An antibody Fv against a spore cortex-lytic protein

One asparagine stood out at this site on a spore cortex-lytic protein from Eubacteriales. It sat in a loop, just ahead of a strand, and both chains of the starting antibody Fv reached it. Every structure here was predicted, and every change in binding was calculated from those structures rather than measured.

The target sequence: MPSQGYLFARVFTSDAMIPVEDATVTVTQISPEGLVELLAVWLTDESGKTDMLMVPTPDLAASQAPSEEQPFASVNITAEHPLYERIIVRDVQVFPNTVSEQELQLIPLNEFPEVWDQTESFDVPPQNL

The starting design: VH: EVQLVQSGAEVKKPGSSVKVSCKASGGSSRNIIFSWVRQAPGQGLEWMGAIFVVFDLANYAQKFQGRVTITADESTSTAYMELSSLRSEDTAVYYCARNYDDAIYPFYWGQGTLVTVSS VL: NFMLTQPHSVSESPGKTVTISCTRSSGSIGSNFVQWYQQRPGSAPTTVIYEDNKRASGVPDRFSGSIDSSSNSASLTISGLKTEDEADYYCQSADLEILVLVFGGGTKLTVL

Backbone model:
Amino acid sequence: MPSQGYLFARVFTSDAMIPVEDATVTVTQISPEGLVELLAVWLTDESGKTDMLMVPTPDLAASQAPSEEQPFASVNITAEHPLYERIIVRDVQVFPNTVSEQELQLIPLNEFPEVWDQTESFDVPPQNL
Amino acid sequence: EVQLVQSGAEVKKPGSSVKVSCKASGGSSRNIIFSWVRQAPGQGLEWMGAIFVVFDLANYAQKFQGRVTITADESTSTAYMELSSLRSEDTAVYYCARNYDDAIYPFYWGQGTLVTVSS
Amino acid sequence: NFMLTQPHSVSESPGKTVTISCTRSSGSIGSNFVQWYQQRPGSAPTTVIYEDNKRASGVPDRFSGSIDSSSNSASLTISGLKTEDEADYYCQSADLEILVLVFGGGTKLTVL
């Protein structure tokens, strides 16, 4: 893949676009061999933003097709946070020479947010809740 | 359309600093990148650096590393370039430029700011 | 890092066609979009071509951009030359691995 684009995510909740800090955002890609490749793991900042990832994309020479459509790379993005349901967004397009922003809306959990995250850690110290 | 308006011309002494501003208006891109490009008299365009406003992340040309600081104020849509330890060789027109849509390349250009460094 | 090499100057008569080359020293010219900027004397640069071959708004269709992978170069072609086309022209690309923009040295176009 001779070209490159950039990708980052914003994680928020509700229609009011409330940012979600400390969400874990994972970027993966399926290799030509069919294996899952990990491209990035981030924590969101106080604005709900991740860092930026350089993503290899197909050669721009292919973009000279009659349609003038740019080629792109596809990635999968997962967002996780103890207070929210996990979300997976598949086939996120990353175009060459472009910054792509993926917006991820998380849905609050119905129970105490950290309970399911601690199922194996019920034996942990009392402060771990 | 995006319009870029830069601060006025400045005359500076060697060893001092200059800070040039660039205010953007119009457009709706979320991933704004400001580039700073200078042009000495009779010379070509020289890229100094750029800032990804969303990340407050600046990259600099190696030649200017340590002397240039590029910042932005997202609330006012204004970028700044500060060049320190000025020399006579820094006499140039300083341009700001802004990316097209969410692309990484400069597309919209400011009018330029003449900075003259003389004793 | 790579360099973009342009001829220092080109000249041609009104009504004729000129081509300004932009050769990349290492890596593929097709890896990154090439832009072309026009700078008239005493003025700021303006974008005439972006993304290899797209004309900026208001740019006449006599301006065109192209990529030649075999010579590892980009070209700006101006047909039907007019005296107002007399300007300096700069190509630009990027090294996206280190996020650095690269300008060609510029070409002075004279319309005789």

Binder residues carry HC or LC for the heavy or light chain, numbered sequentially along each chain, and residues without a prefix belong to the target. The asparagine was N97, and HC I104, LC F33 and LC L96 gathered around it. Elsewhere, CDR-H2 covered F8 and M52, while CDR-L3 lay against Q4 and Y6.

Trial 1 made HC D102W in CDR-H3, and it ranked far lower than the starting design. The aspartate had formed a backbone-to-backbone hydrogen bond with V99, on a target strand. With tryptophan, the complex could not be modelled reliably. The large ring may have lacked room where the two main chains came together.

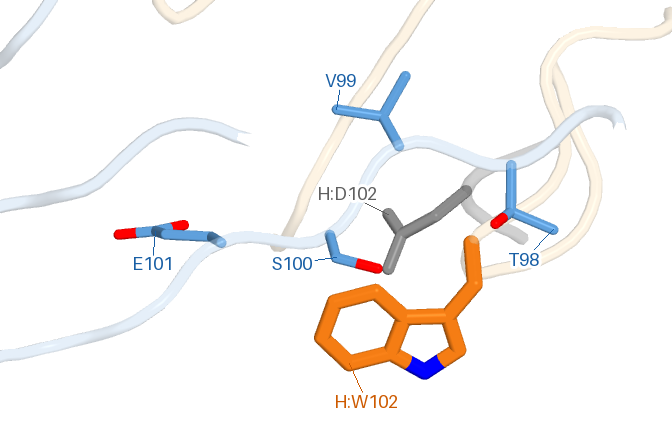
HC D102W is shown with the old side chain in gray, the new one in orange, and target residues T98, V99, S100 and E101 in blue. The close-ups each come from a single predicted structure, whose polar contacts are dashed; some don't hold up in repeat predictions, and the text doesn't count them.

In trial 2, HC R30G in CDR-H1 was predicted to be harmless. The arginine had made salt bridges with E101 and E103, whereas glycine held no steady contact, and HC F52 now touched V99. Those bridges may have been worth little, as is common for charge pairs exposed to water. A tie did not replace the running best, so the arginine stayed.

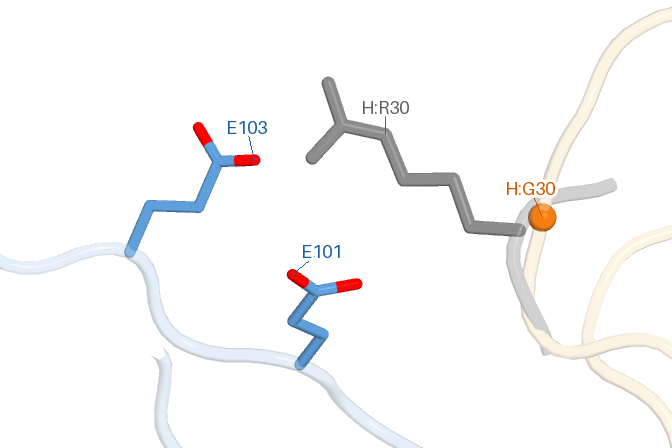
HC R30G is shown with target residues E101 and E103.

Trial 3 paired HC D102N with LC I98L in CDR-L3, and the ranking hardly moved. Asparagine preserved the backbone bond to V99. Neither side chain at LC 98 engaged the target steadily, though LC L96 lost its packing against N97. This suggested that HC 102 could do without its charge if the size stayed similar. Neither mutation was kept.

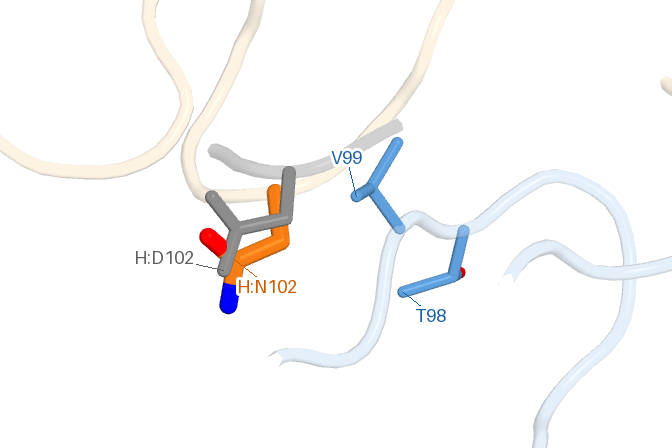
HC D102N is shown with target residues T98 and V99.

Trial 4, LC N32D in CDR-L1, was disfavored by the calculation. The asparagine had only brushed S3, L60 and N97, and the aspartate variant gave no dependable structure. None of those neighbors offered a positively charged side chain, so the cost of shielding a carboxylate from water may have gone unpaid.

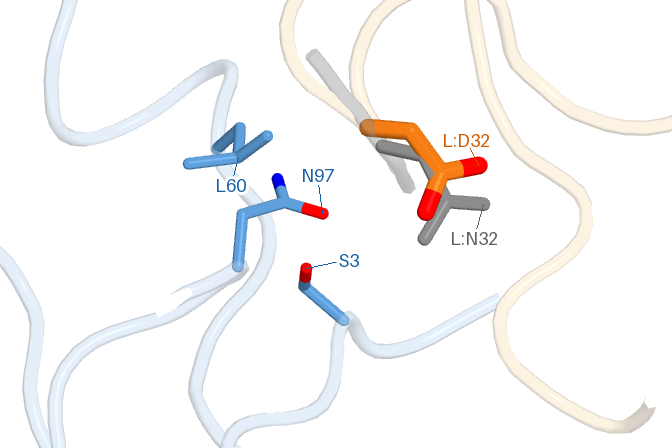
LC N32D is shown with target residues S3, L60 and N97.

Trial 5 introduced HC A103K in CDR-H3, which ranked higher. Alanine had scarcely reached N97 and T98, while lysine lay against T98 and hydrogen-bonded to it. Its long carbon stem and terminal amine plausibly suited a threonine, which offers both a methyl and a hydroxyl. This design became the running best.

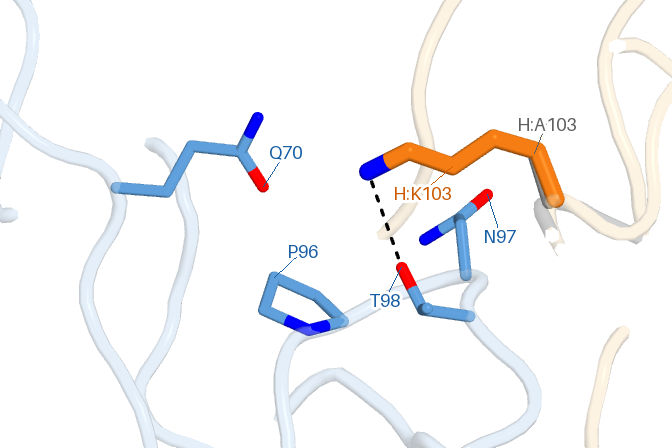
HC A103K is shown with target residues Q70, P96, N97 and T98.

Trial 6 placed HC D102W on that new background, where it was predicted to be severely damaging. The aspartate had still held its backbone bond to V99, and tryptophan again left the binding arrangement uncertain. The lysine next door evidently did not make the bulky ring acceptable.

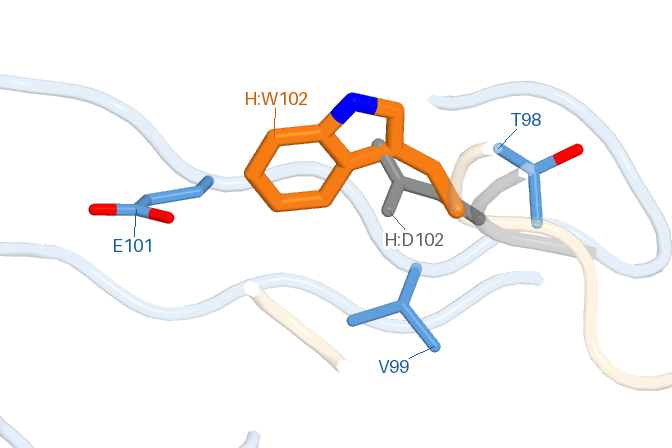
HC D102W is shown with target residues T98, V99 and E101.

Trial 7 combined HC F55I in CDR-H2 with HC I104Y in CDR-H3, and ranked far worse. The phenylalanine had rested on F8, K49 and M52. The isoleucine had packed against Y6 and N97, bonding backbone to backbone with the latter. No trustworthy complex emerged. Losing a flat ring in one place or crowding one into the other could have been responsible, but the pair did not separate them.

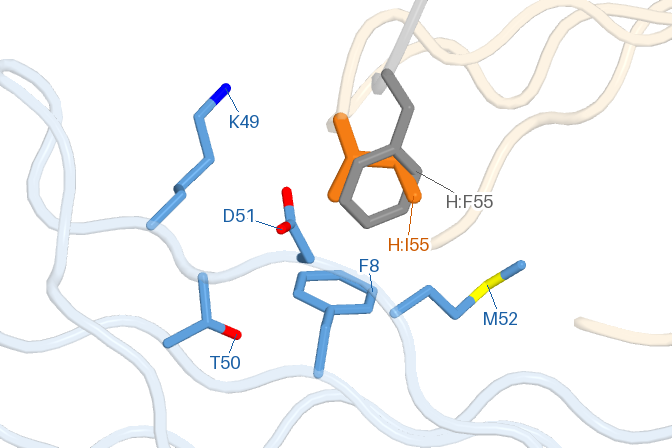
HC F55I is shown with target residues F8, K49, T50, D51 and M52.

In trial 8, LC S31I in CDR-L1 was predicted to be tolerated, with no gain. The binder's backbone hydrogen bond to S3 survived, and isoleucine added contact with M1. Chain ends are often mobile, which may be why that packing earned nothing. The serine was retained.

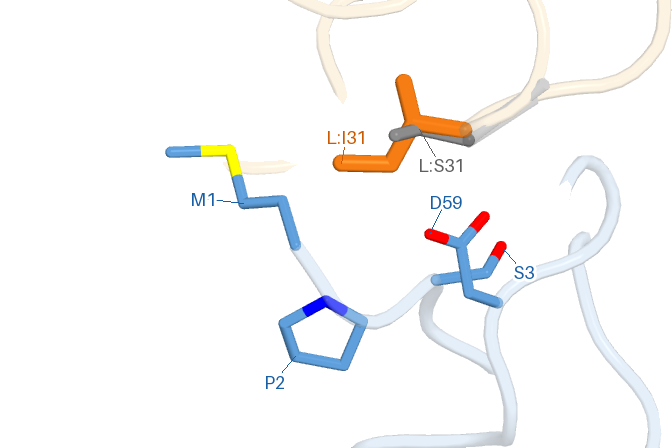
LC S31I is shown with target residues M1, P2, S3 and D59.

Trial 9 made HC I104H alone, and it ranked lower. Isoleucine had supplied packing on Y6 and N97 along with the backbone bond to N97, while the histidine variant could not be placed with confidence. Together with the tyrosine trial, this hinted that a branched aliphatic side chain fitted here better than a ring bearing polar atoms.

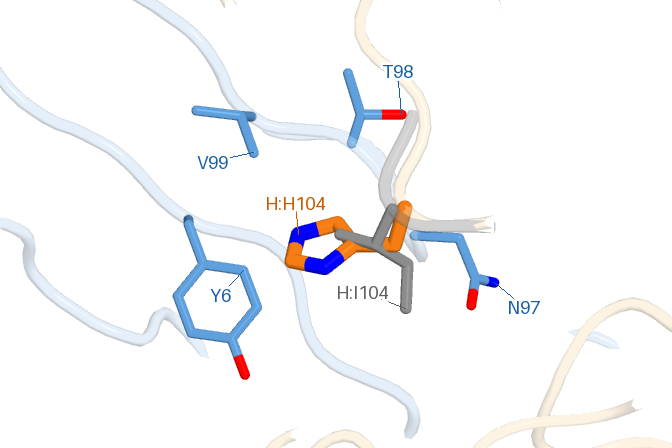
HC I104H is shown with target residues Y6, N97, T98 and V99.

Trial 10 brought together HC R30Y and LC F33R, and the calculation strongly disfavored them. HC R30 had bridged to E101 and E103 while sitting near the like charge of R10. LC F33, in CDR-L1, had pressed against L60 and N97, with its backbone bonded to N97. The new contacts could not be resolved. Because HC R30 had proved dispensable, suspicion fell on exchanging the light chain's nonpolar ring for a charge, although the tyrosine could also have interfered.

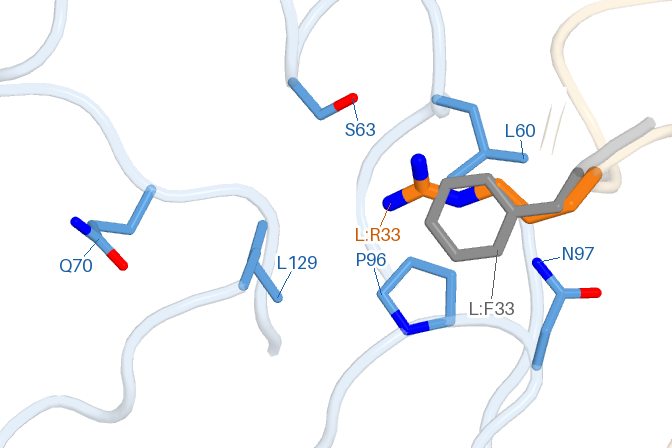
LC F33R is shown with target residues including L60, Q70, P96 and N97.

Trial 11, LC S31V, ranked level with the running best and was not adopted. Like isoleucine, valine kept the backbone bond to S3 and reached M1, while a hydrogen bond from LC E51 to Q70 disappeared. Extra nonpolar surface at this position again seemed to bring little.

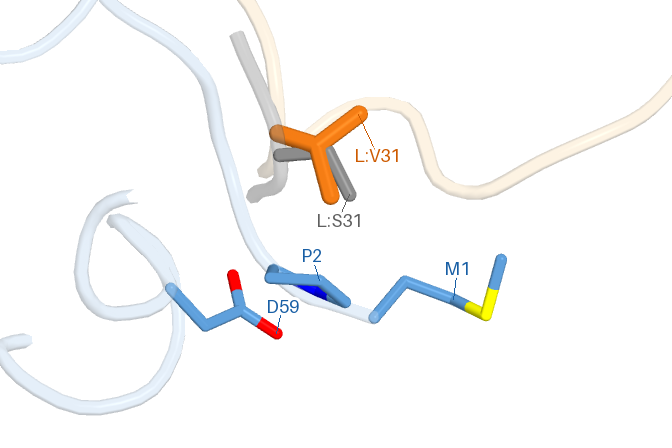
LC S31V is shown with target residues M1, P2 and D59.

Trial 12, LC N32S, was favored by the calculation. Where asparagine had merely grazed S3, Q4, L60 and N97, serine formed a hydrogen bond to N97, and HC K103 gained one to Q70. A small neutral hydroxyl probably fitted this spot more easily than either the amide or the charged aspartate. The mutation joined HC A103K in the running best.

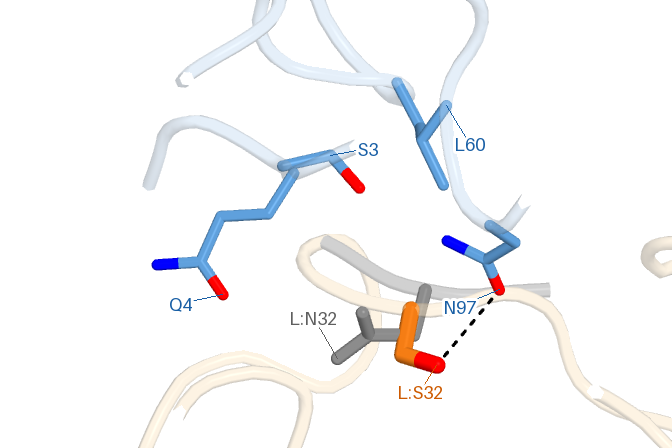
LC N32S is shown with target residues S3, Q4, L60 and N97.

Trial 13 paired HC I33E in CDR-H1 with LC S31N, and was predicted to be advantageous. HC 33 had no stable target contact before or after, and LC 31 simply kept its backbone bond to S3. Elsewhere, HC F55 picked up K49, and HC I104 gained packing on T98 and a hydrogen bond from its backbone to N97. Meanwhile, the bonds from HC K103 and LC E51 to Q70 vanished, as did that from LC S32 to N97. These mixed shifts did not clearly explain the gain, and neither mutation could be credited alone. Both were carried forward.

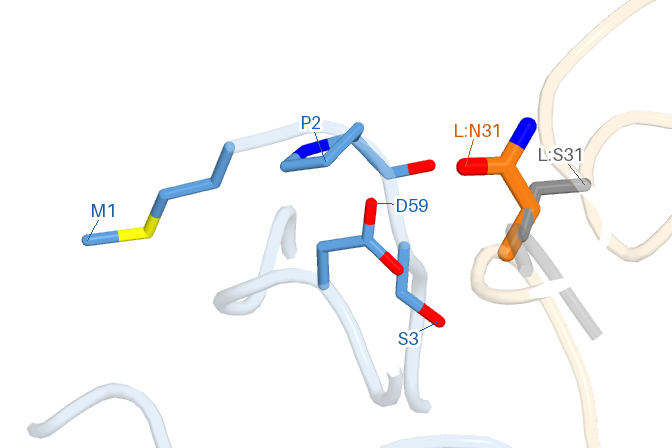
LC S31N is shown with target residues M1, P2, S3 and D59.

In trial 14, HC A58T in CDR-H2 left the ranking essentially unchanged. Neither alanine nor threonine made lasting contact with the target, so the added hydroxyl and methyl presumably had nothing to engage. The running best kept its alanine.

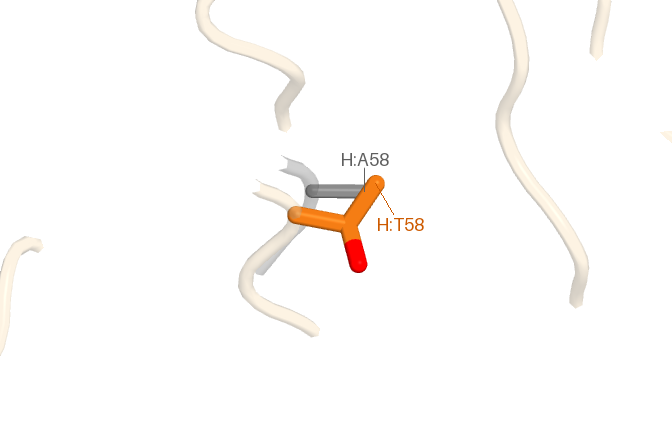
HC A58T is shown, with no target residue close enough to be drawn.

Trial 15 made LC G30A in CDR-L1, which was predicted to be helpful. Glycine had shared a main-chain hydrogen bond with L60, in a target helix. Alanine preserved it and added packing against D59 and A61 on either side. The methyl likely filled a small gap, and it may also have steadied the loop, since alanine is less flexible than glycine. It entered the running best.

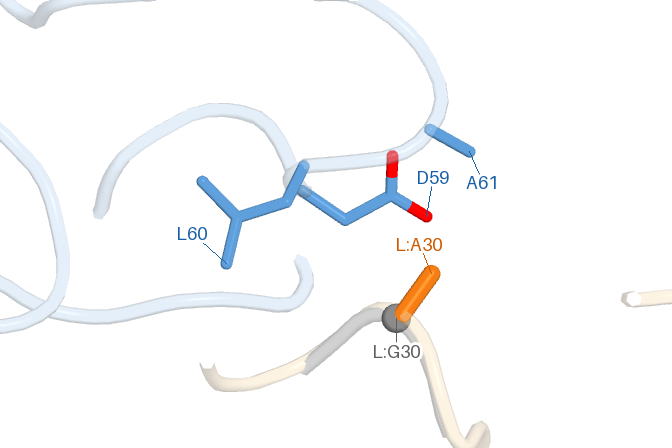
LC G30A is shown with target residues D59, L60 and A61.

Trial 16 combined HC K103I with LC K54T in CDR-L2, and ranked far lower. Isoleucine at HC 103 leaned on N97, where lysine had leaned on T98. Packing was also lost between HC I104 and T98, LC N31 and P2, and LC E97 and Q4. LC 54 had no steady contact in either form. The shorter, branched residue at HC 103 was therefore the likelier cause, though an indirect effect from the light chain remained possible.

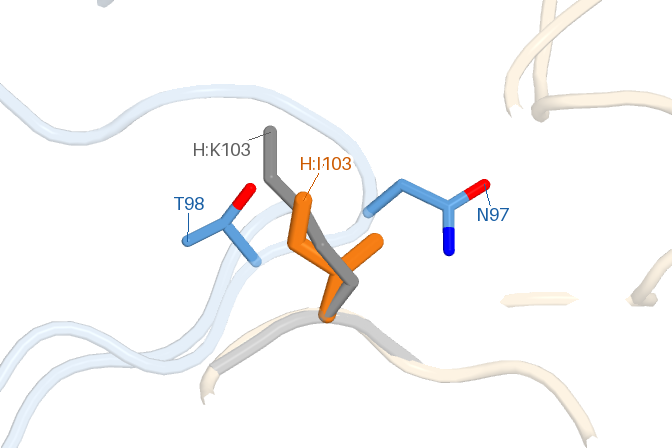
HC K103I is shown with target residues N97 and T98.

In trial 17, LC L96H in CDR-L3 was predicted to be very harmful. Leucine had nestled against Q4 and N97 while its backbone bonded to Y6. The histidine variant yielded no reliable arrangement. A rigid polar ring may have been unable to follow the surface that leucine covered.

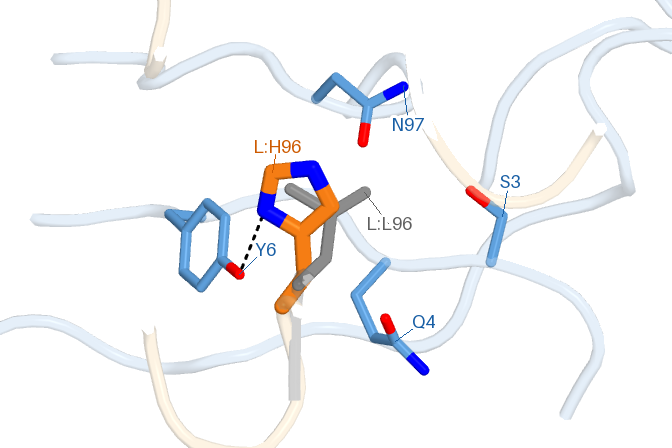
LC L96H is shown with target residues S3, Q4, Y6 and N97.

The best design overall came from trial 15. It carried HC I33E, HC A103K, LC G30A, LC S31N and LC N32S, ranked far higher than the start, and had a confidently predicted interface.

The final design: VH: EVQLVQSGAEVKKPGSSVKVSCKASGGSSRNIEFSWVRQAPGQGLEWMGAIFVVFDLANYAQKFQGRVTITADESTSTAYMELSSLRSEDTAVYYCARNYDDKIYPFYWGQGTLVTVSS VL: NFMLTQPHSVSESPGKTVTISCTRSSGSIANSFVQWYQQRPGSAPTTVIYEDNKRASGVPDRFSGSIDSSSNSASLTISGLKTEDEADYYCQSADLEILVLVFGGGTKLTVL

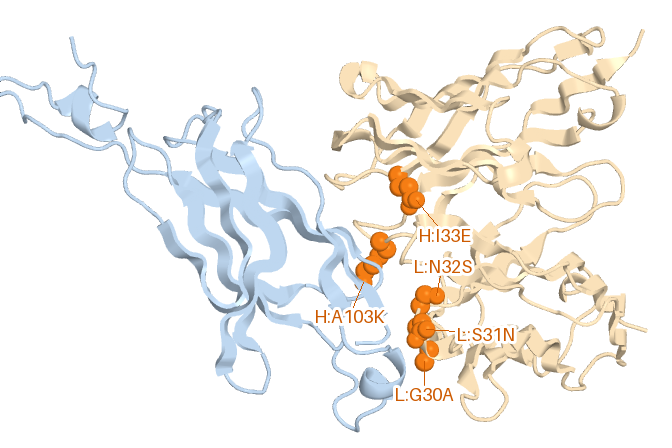
The whole final complex is shown with the target in pale blue, the binder in pale orange, and the side chains that differ from the start as orange spheres.

What the predictions favored was a close fit around N97, framed by hydrogen bonds from the binder's backbone to S3, Y6, L60, N97 and V99. Nonpolar side chains carried the center: isoleucine at HC 104, phenylalanine at LC 33 and leucine at LC 96. Alongside them, HC V54 and HC F55 covered the patch around F8 and K49, although the phenylalanines at HC 55 and LC 33 were changed only in paired trials.

Around that center, the calculation preferred a long lysine at HC 103 to reach T98, a small neutral serine at LC 32, and alanine at LC 30 against the helix. Glutamate at HC 33 and asparagine at LC 31 were favored as a pair. The salt bridges from HC 30 appeared optional, and nonpolar packing on M1 brought no predicted benefit. The changes to avoid were tryptophan at HC 102, a negative charge at LC 32, and polar rings in place of the aliphatic residues at HC 104 and LC 96. With less certainty, the predictions also argued against arginine at LC 33 and isoleucine at HC 103.